Engineer: The target is a bacterial HicB family antitoxin from a type II toxin-antitoxin system, or possibly one domain of it.

Its sequence is: MAQKTVIHKGYHGTIKVNTEDYSLFGTILFIDEEICYSGKTFAELEDDFKRVVEAHIQSCKEKGVEPPFRG

The starting design, a minibinder of 92 residues, is: SKMIELIENTKKDIESDPENGAEVAMLVFEDLFDALMKEIPEIRKELIRKRKEVKRIIKDIEKREDGEPSEKEARRLIRILNFLKRVIKENN

A model of the two together, with the target as the first chain:
Amino acid sequence: MAQKTVIHKGYHGTIKVNTEDYSLFGTILFIDEEICYSGKTFAELEDDFKRVVEAHIQSCKEKGVEPPFRG
Amino acid sequence: SKMIELIENTKKDIESDPENGAEVAMLVFEDLFDALMKEIPEIRKELIRKRKEVKRIIKDIEKREDGEPSEKEARRLIRILNFLKRVIKENN
């Protein structure tokens, strides 16, 4: 059974079902921060994932730090 | 109803993005089968049969180079999702 992930600009994230509200959610892999995203459909989940990835990249630029993945 | 909303959204995913939708559907099926077998033990044998059918369908999809379900396979996944929806409605 293959592990499904979302990928954007070198960031990888998980996909899981939230058993409390039966939405989709995930977290960004291989970083020290806990960054989550969610959605009711896969398309919504993927859009939210891209949003948080772009925000993390922007945060890195504001701190003068290279983002962790180059894509 | 939360489970029913998940089912309807999963059907949308299969229809709009069959490759990714089928993979998401496998995650959804695992959670729903586990929950329903616990809640309604009297239909466990039927649920086990449907779970095996889902596993066979997903295995066949994964053997394809592109990982995309055929129209027939997508319809079968949707039919099983509709079966689970009926089970949920009838057990309320």

Where does it sit on the target?

Analyst: The site combines hydrophobic and aromatic target residues, Ile15, Val17, Tyr22 and Leu24 on strands and Phe42 on a helix, with loop residues including Met1, Lys4, Lys40 and Thr41. The binder meets them mainly through its first two helices. Every structure and binding outcome discussed here is a computational prediction, not a measurement.

Engineer: The first round is Asp17Ser, in the loop between those binder helices. What happens?

Analyst: The change is predicted to be tolerated, with no gain over the start. Asp17 only grazes target Phe42, and the smaller serine makes no lasting contact, so that touch seems to matter little. The start remains the best design so far.

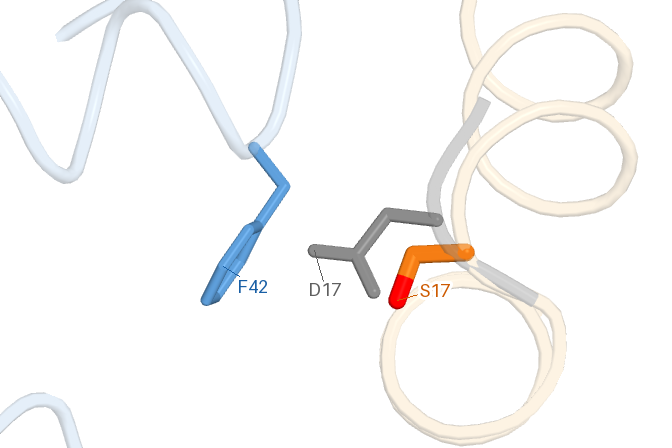
Asp17Ser near target Phe42, with the old side chain in gray, the new one in orange and target residues in blue. Each close-up shows one of several predicted models, with close polar atoms joined by dashes; the text counts only contacts that most of the models share.

Engineer: What about Glu30Asp, in helix 2?

Analyst: The predicted effect is neutral, and the change is not kept. It shortens the side chain while preserving the negative charge, and neither residue engages the target steadily.

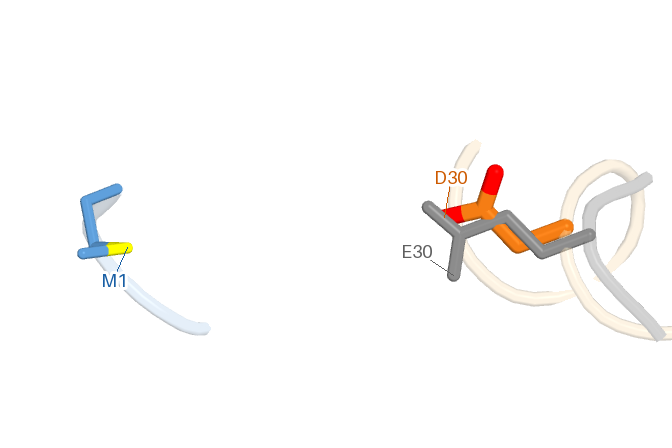
Glu30Asp, shown with target Met1.

Engineer: How does Asp13Tyr, in helix 1, fare?

Analyst: It is predicted to be severely damaging. Asp13 rests against target Thr41 and Phe42 and hydrogen bonds to the Phe42 backbone. With tyrosine, the binder has no reliable placement. A short carboxylate is well suited to accepting a backbone hydrogen bond, and a large ring probably cannot reproduce that fit.

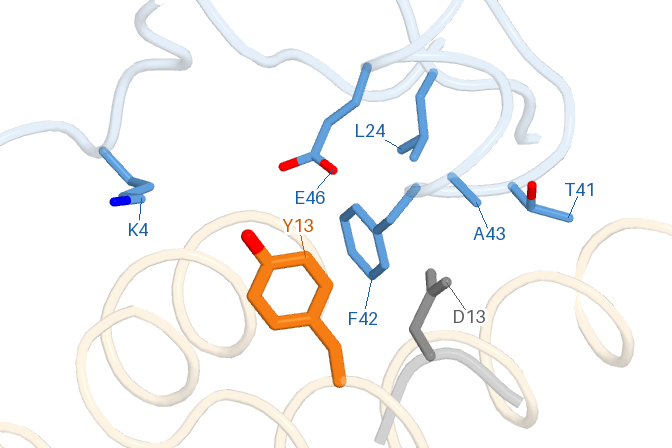
Asp13Tyr among target residues including Leu24, Thr41, Phe42 and Ala43.

Engineer: And Glu23Asp, in helix 2?

Analyst: This variant is expected to bind about as well as the start. Both acids lie against target Lys4 and form a salt bridge with it. The flexible lysine can apparently reach either one, and the change is not adopted.

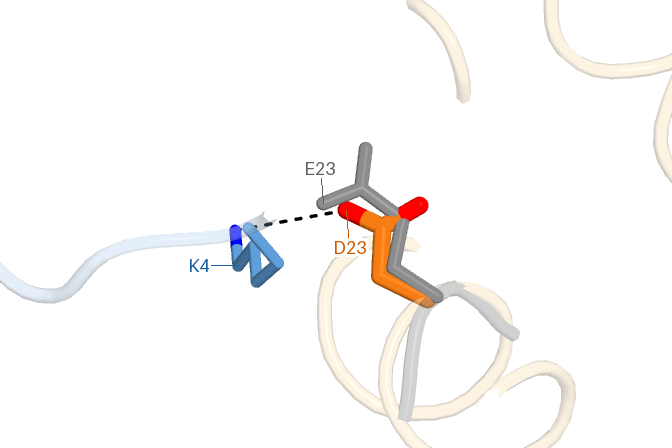
Glu23Asp beside target Lys4.

Engineer: What does Met26Gln do, a turn further along?

Analyst: It is predicted to be tolerated, without improving the design. Binder Met26 sits against target Met1, while the more polar glutamine only brushes it. Loosening this hydrophobic contact seems to cost little.

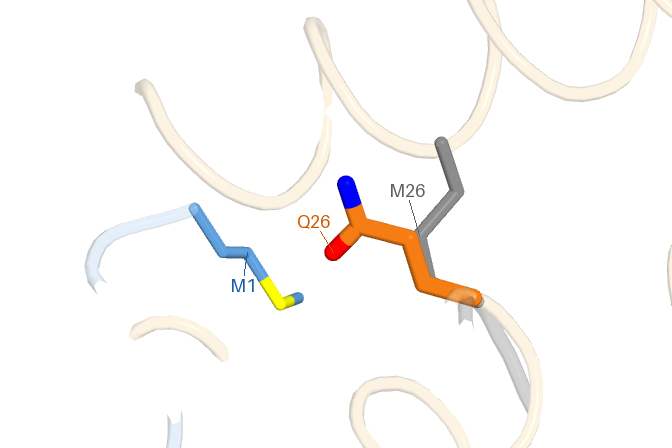
Met26Gln beside target Met1.

Engineer: What is the prediction for Glu62Trp, in helix 3?

Analyst: The variant is expected to be a weaker binder. Glu62 has only a glancing contact with target Met1, yet with tryptophan the arrangement of the complex becomes uncertain. So slight a contact does not explain the loss.

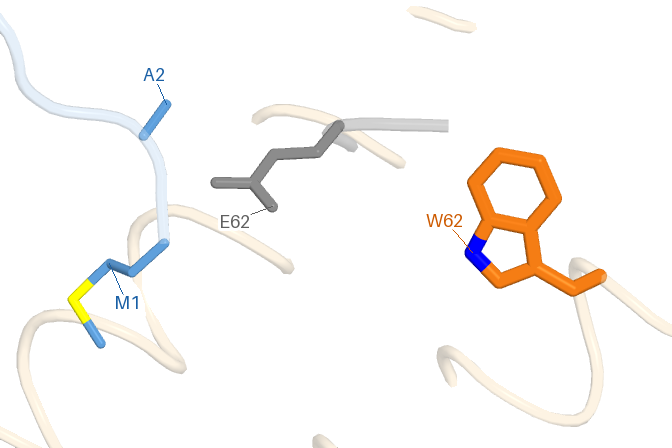
Glu62Trp laid onto the earlier design's pose, with target Met1 and Ala2.

Engineer: How about Leu27Tyr, in helix 2?

Analyst: The predicted effect is negative. Leu27 makes a hydrophobic contact with Ile15 on a target strand, and the tyrosine variant finds no convincing fit. The longer ring and its polar hydroxyl may be hard to accommodate against that nonpolar surface.

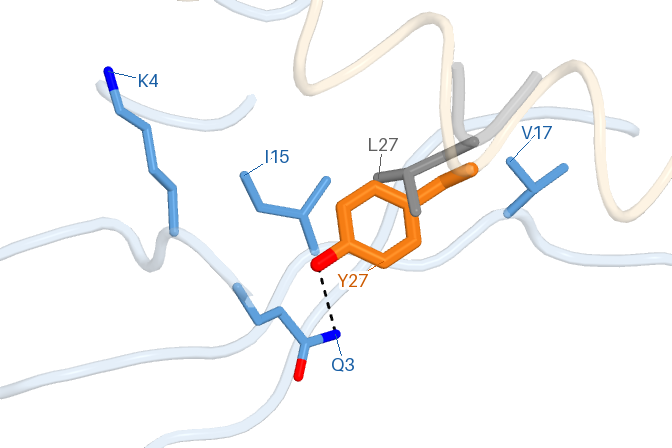
Leu27Tyr with target Gln3, Lys4, Ile15 and Val17.

Engineer: Back in helix 1, what comes of Asp13Glu?

Analyst: It is predicted to be damaging, though less so than tyrosine there. The charge survives, but the well-defined fit against target Thr41 and Phe42 does not. Taken together, the two variants suggest that the hydrogen bond to the Phe42 backbone depends on aspartate's short reach, and that charge alone is not enough.

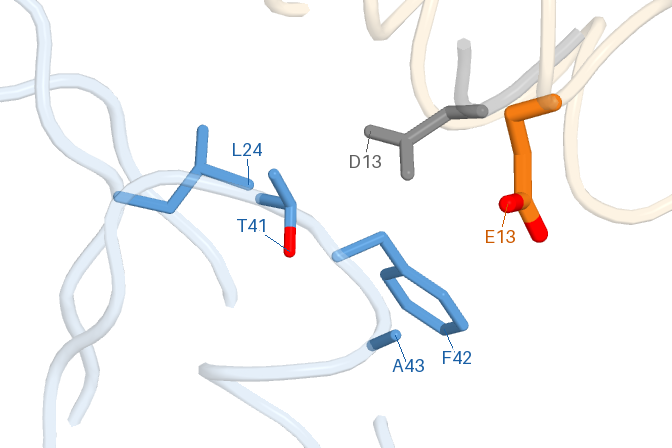
Asp13Glu with target Leu24, Thr41, Phe42 and Ala43.

Engineer: And Glu62Tyr, in helix 3?

Analyst: Its predicted effect is negative. As with tryptophan, a glutamate that scarcely reaches target Met1 gives way to a ring, and the binder's position becomes unclear. Aromatic bulk or the loss of charge could account for both results, but the contacts do not settle it.

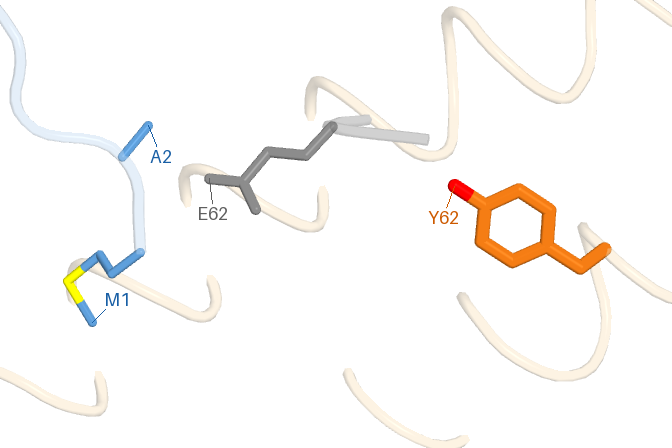
Glu62Tyr laid onto the earlier design's pose, with target Met1 and Ala2.

Engineer: What happens with Asn9Lys, in helix 1?

Analyst: This is expected to be a much weaker binder. Asn9 hydrogen bonds to the backbone of target Lys40 and nestles against Lys40 and Thr41. The variant cannot be placed with confidence. Lysine is probably too long to make the same bond, and it may also bring a positive charge close to Lys40.

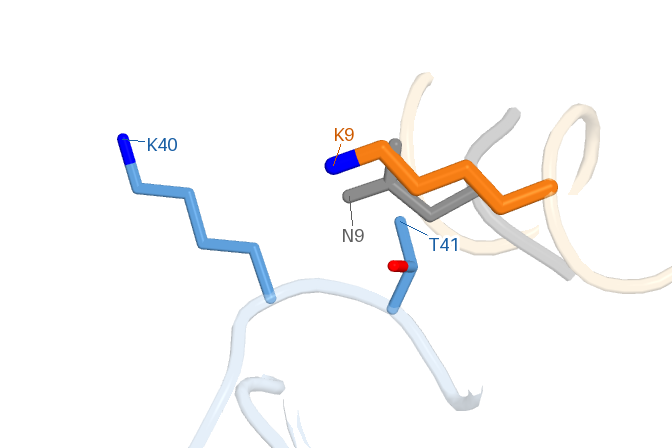
Asn9Lys beside target Lys40 and Thr41.

Engineer: How does Met3Ile do, near the beginning of that helix?

Analyst: The predicted effect is neutral, so it is not carried forward. Isoleucine leans on target Tyr22 as methionine does, suggesting that either hydrophobic shape suits the ring. Elsewhere, the salt bridge from binder Glu23 to target Lys4 disappears with no evident net cost.

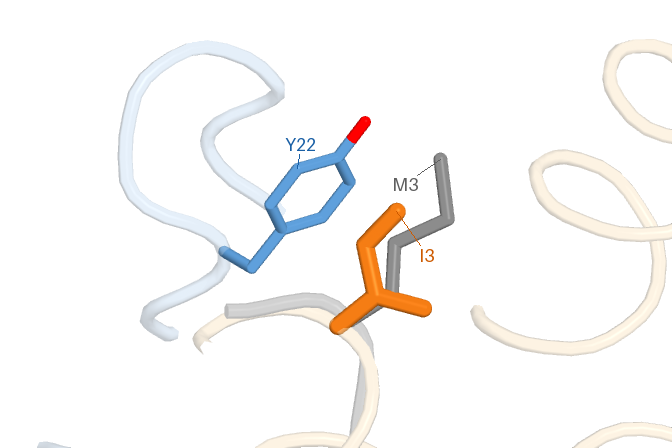
Met3Ile beside target Tyr22.

Engineer: What about Val24Leu, in helix 2?

Analyst: That change is predicted to be damaging. Binder Val24 fits against the target's Leu24 and Phe42, and the variant has no dependable binding position. Both side chains are hydrophobic, so size or shape is the likely problem: an extra carbon and different branching may crowd a snug spot.

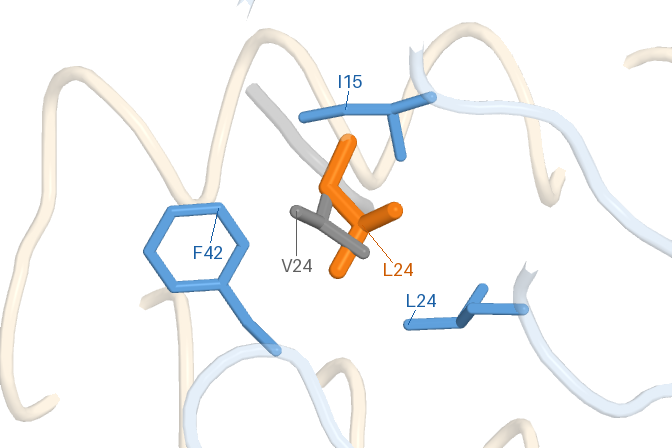
The binder's Val24Leu with the target's Ile15, Leu24 and Phe42.

Engineer: What does the round with Asn9Ser show?

Analyst: The predicted effect is strongly negative. In place of asparagine's contacts with target Lys40 and Thr41, there is no well-defined complex. Serine can hydrogen bond, but may be too short to reach the Lys40 backbone. Since lysine also does badly, the length and geometry of the amide appear to matter.

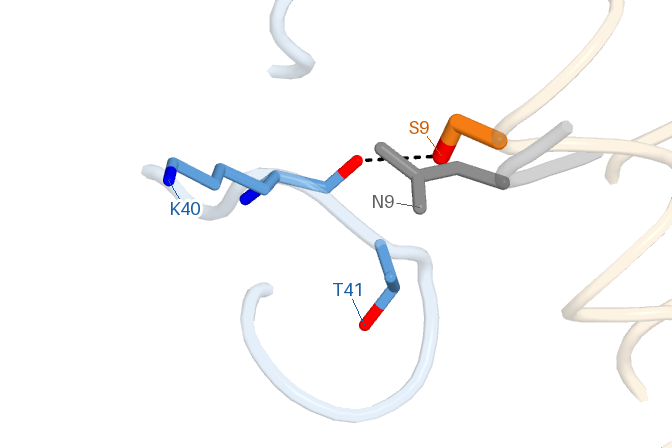
Asn9Ser beside target Lys40 and Thr41.

Engineer: And Ala74Ile, in helix 4?

Analyst: The result is expected to be a weaker binder. Ala74 has no regular contact with the target, yet isoleucine leaves the docking uncertain. The interface offers no explanation, although a larger, branched side chain might disturb the binder's own helix packing.

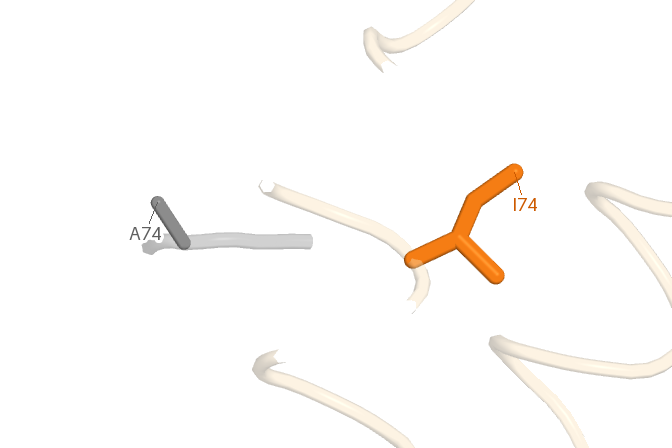
Ala74Ile laid onto the earlier design's pose, with no target residue close enough to draw.

Engineer: How does Met26Phe, in helix 2, compare?

Analyst: It is predicted to be tolerated, leaving the start as the best design so far. Phenylalanine gives up methionine's contact with target Met1 and forms no steady replacement. Like the glutamine variant, it suggests that this contact contributes little.

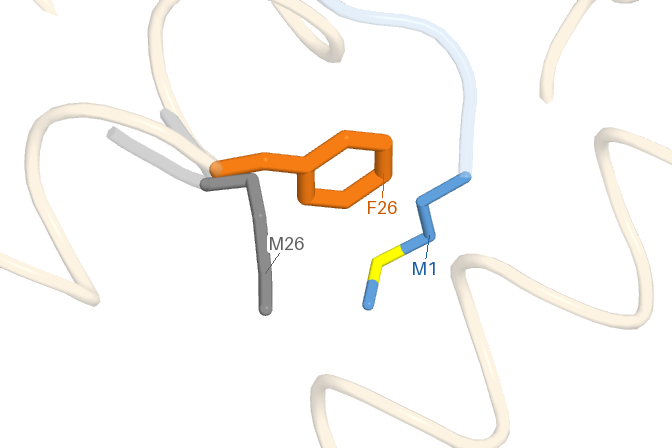
Met26Phe, shown with target Met1.

Engineer: What is the outcome of Met3Arg, in helix 1?

Analyst: It is predicted to be advantageous, and the variant becomes the best design so far. Arginine still lies against target Tyr22 and adds a hydrogen bond to it, combining a long nonpolar stem with a polar tip. Isoleucine offers only packing and brings no gain, so the hydrogen bond is the likely benefit. The salt bridge between binder Glu23 and target Lys4 is lost here too.

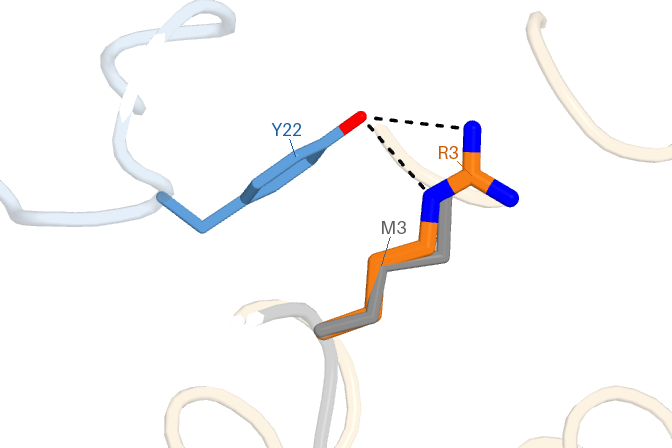
Met3Arg beside target Tyr22.

Engineer: With Arg3 in place, what does Glu23Tyr do in helix 2?

Analyst: The predicted effect is strongly positive, and the change is kept. In the preceding design, Glu23 merely rests against target Lys4. Tyrosine retains that contact, hydrogen bonds to the Lys4 backbone and reaches target Ile15. Its ring and hydroxyl plausibly suit a spot where nonpolar surface adjoins exposed backbone. Binder Glu19 also gains a salt bridge with Lys4, and binder Ile58 now meets target Met1, so these contacts may share in the gain.

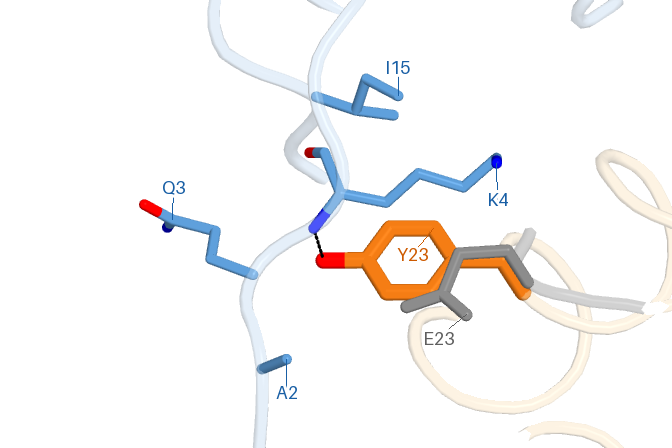
Glu23Tyr with target Ala2, Gln3, Lys4 and Ile15.

Engineer: On top of Met3Arg/Glu23Tyr, how does Asp31Glu fare, also in helix 2?

Analyst: This variant is expected to be a stronger binder and becomes the best design so far. Asp31 contacts target Val17, while glutamate touches both Val17 and Thr19 in the adjoining loop. The charge is unchanged, so the extra reach probably explains the improvement.

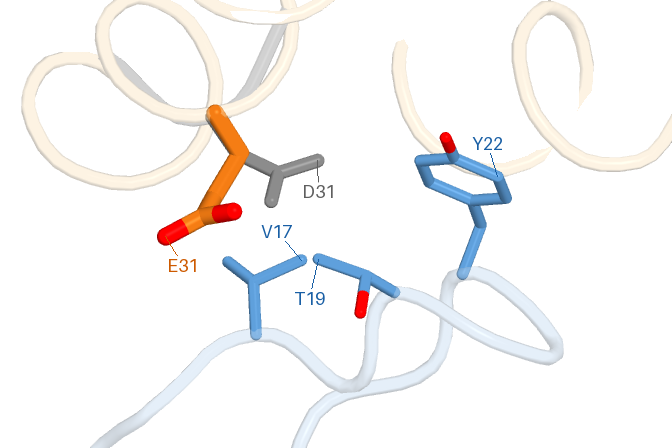
Asp31Glu with target Val17, Thr19 and Tyr22.

Engineer: Which design is best overall?

Analyst: The one carrying Met3Arg/Glu23Tyr/Asp31Glu. It is expected to be a much stronger binder than the start, and its interface is predicted with confidence.

Its sequence is: SKRIELIENTKKDIESDPENGAYVAMLVFEELFDALMKEIPEIRKELIRKRKEVKRIIKDIEKREDGEPSEKEARRLIRILNFLKRVIKENN

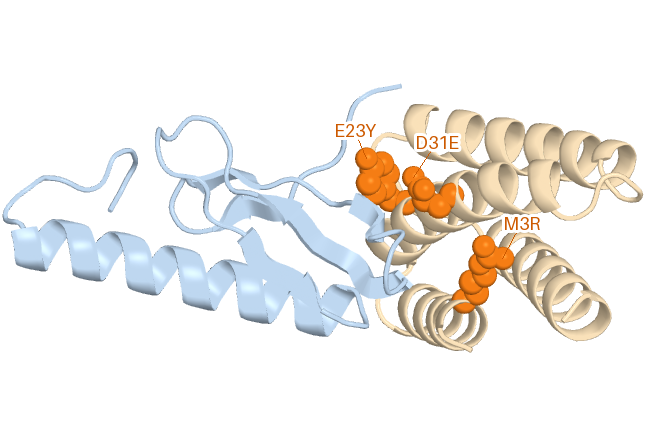
The whole final complex, with the target in pale blue, the binder in pale orange and the side chains that differ from the start as orange spheres.

Engineer: So what does this target want from a binder?

Analyst: The predictions favor hydrogen bonds to its backbone, made by side chains of just the length needed. On binder helix 1, that means Asn9 for target Lys40 and Asp13 for target Phe42. Position 3 does best with arginine, which both packs against and hydrogen bonds to target Tyr22. Binder Leu6 and Leu32 also contact that ring, and Glu5 pairs with target Lys40, though no round tests these.

On helix 2, they favor tyrosine at 23 to span target Lys4 and Ile15, compact valine at 24 against target Leu24 and Phe42, leucine at 27 against Ile15, and glutamate at 31 to reach target Val17 and Thr19. Binder positions 17, 26 and 30 accept the substitutions tried.

The predictions argue against replacing Asn9 or Asp13, enlarging Val24, Leu27 or Ala74, and putting an aromatic ring at 62. Even a conservative change needs judging in its setting: lengthening aspartate to glutamate is predicted to help at 31, where there is more surface to reach, and to hurt at 13, where the short side chain already meets the backbone.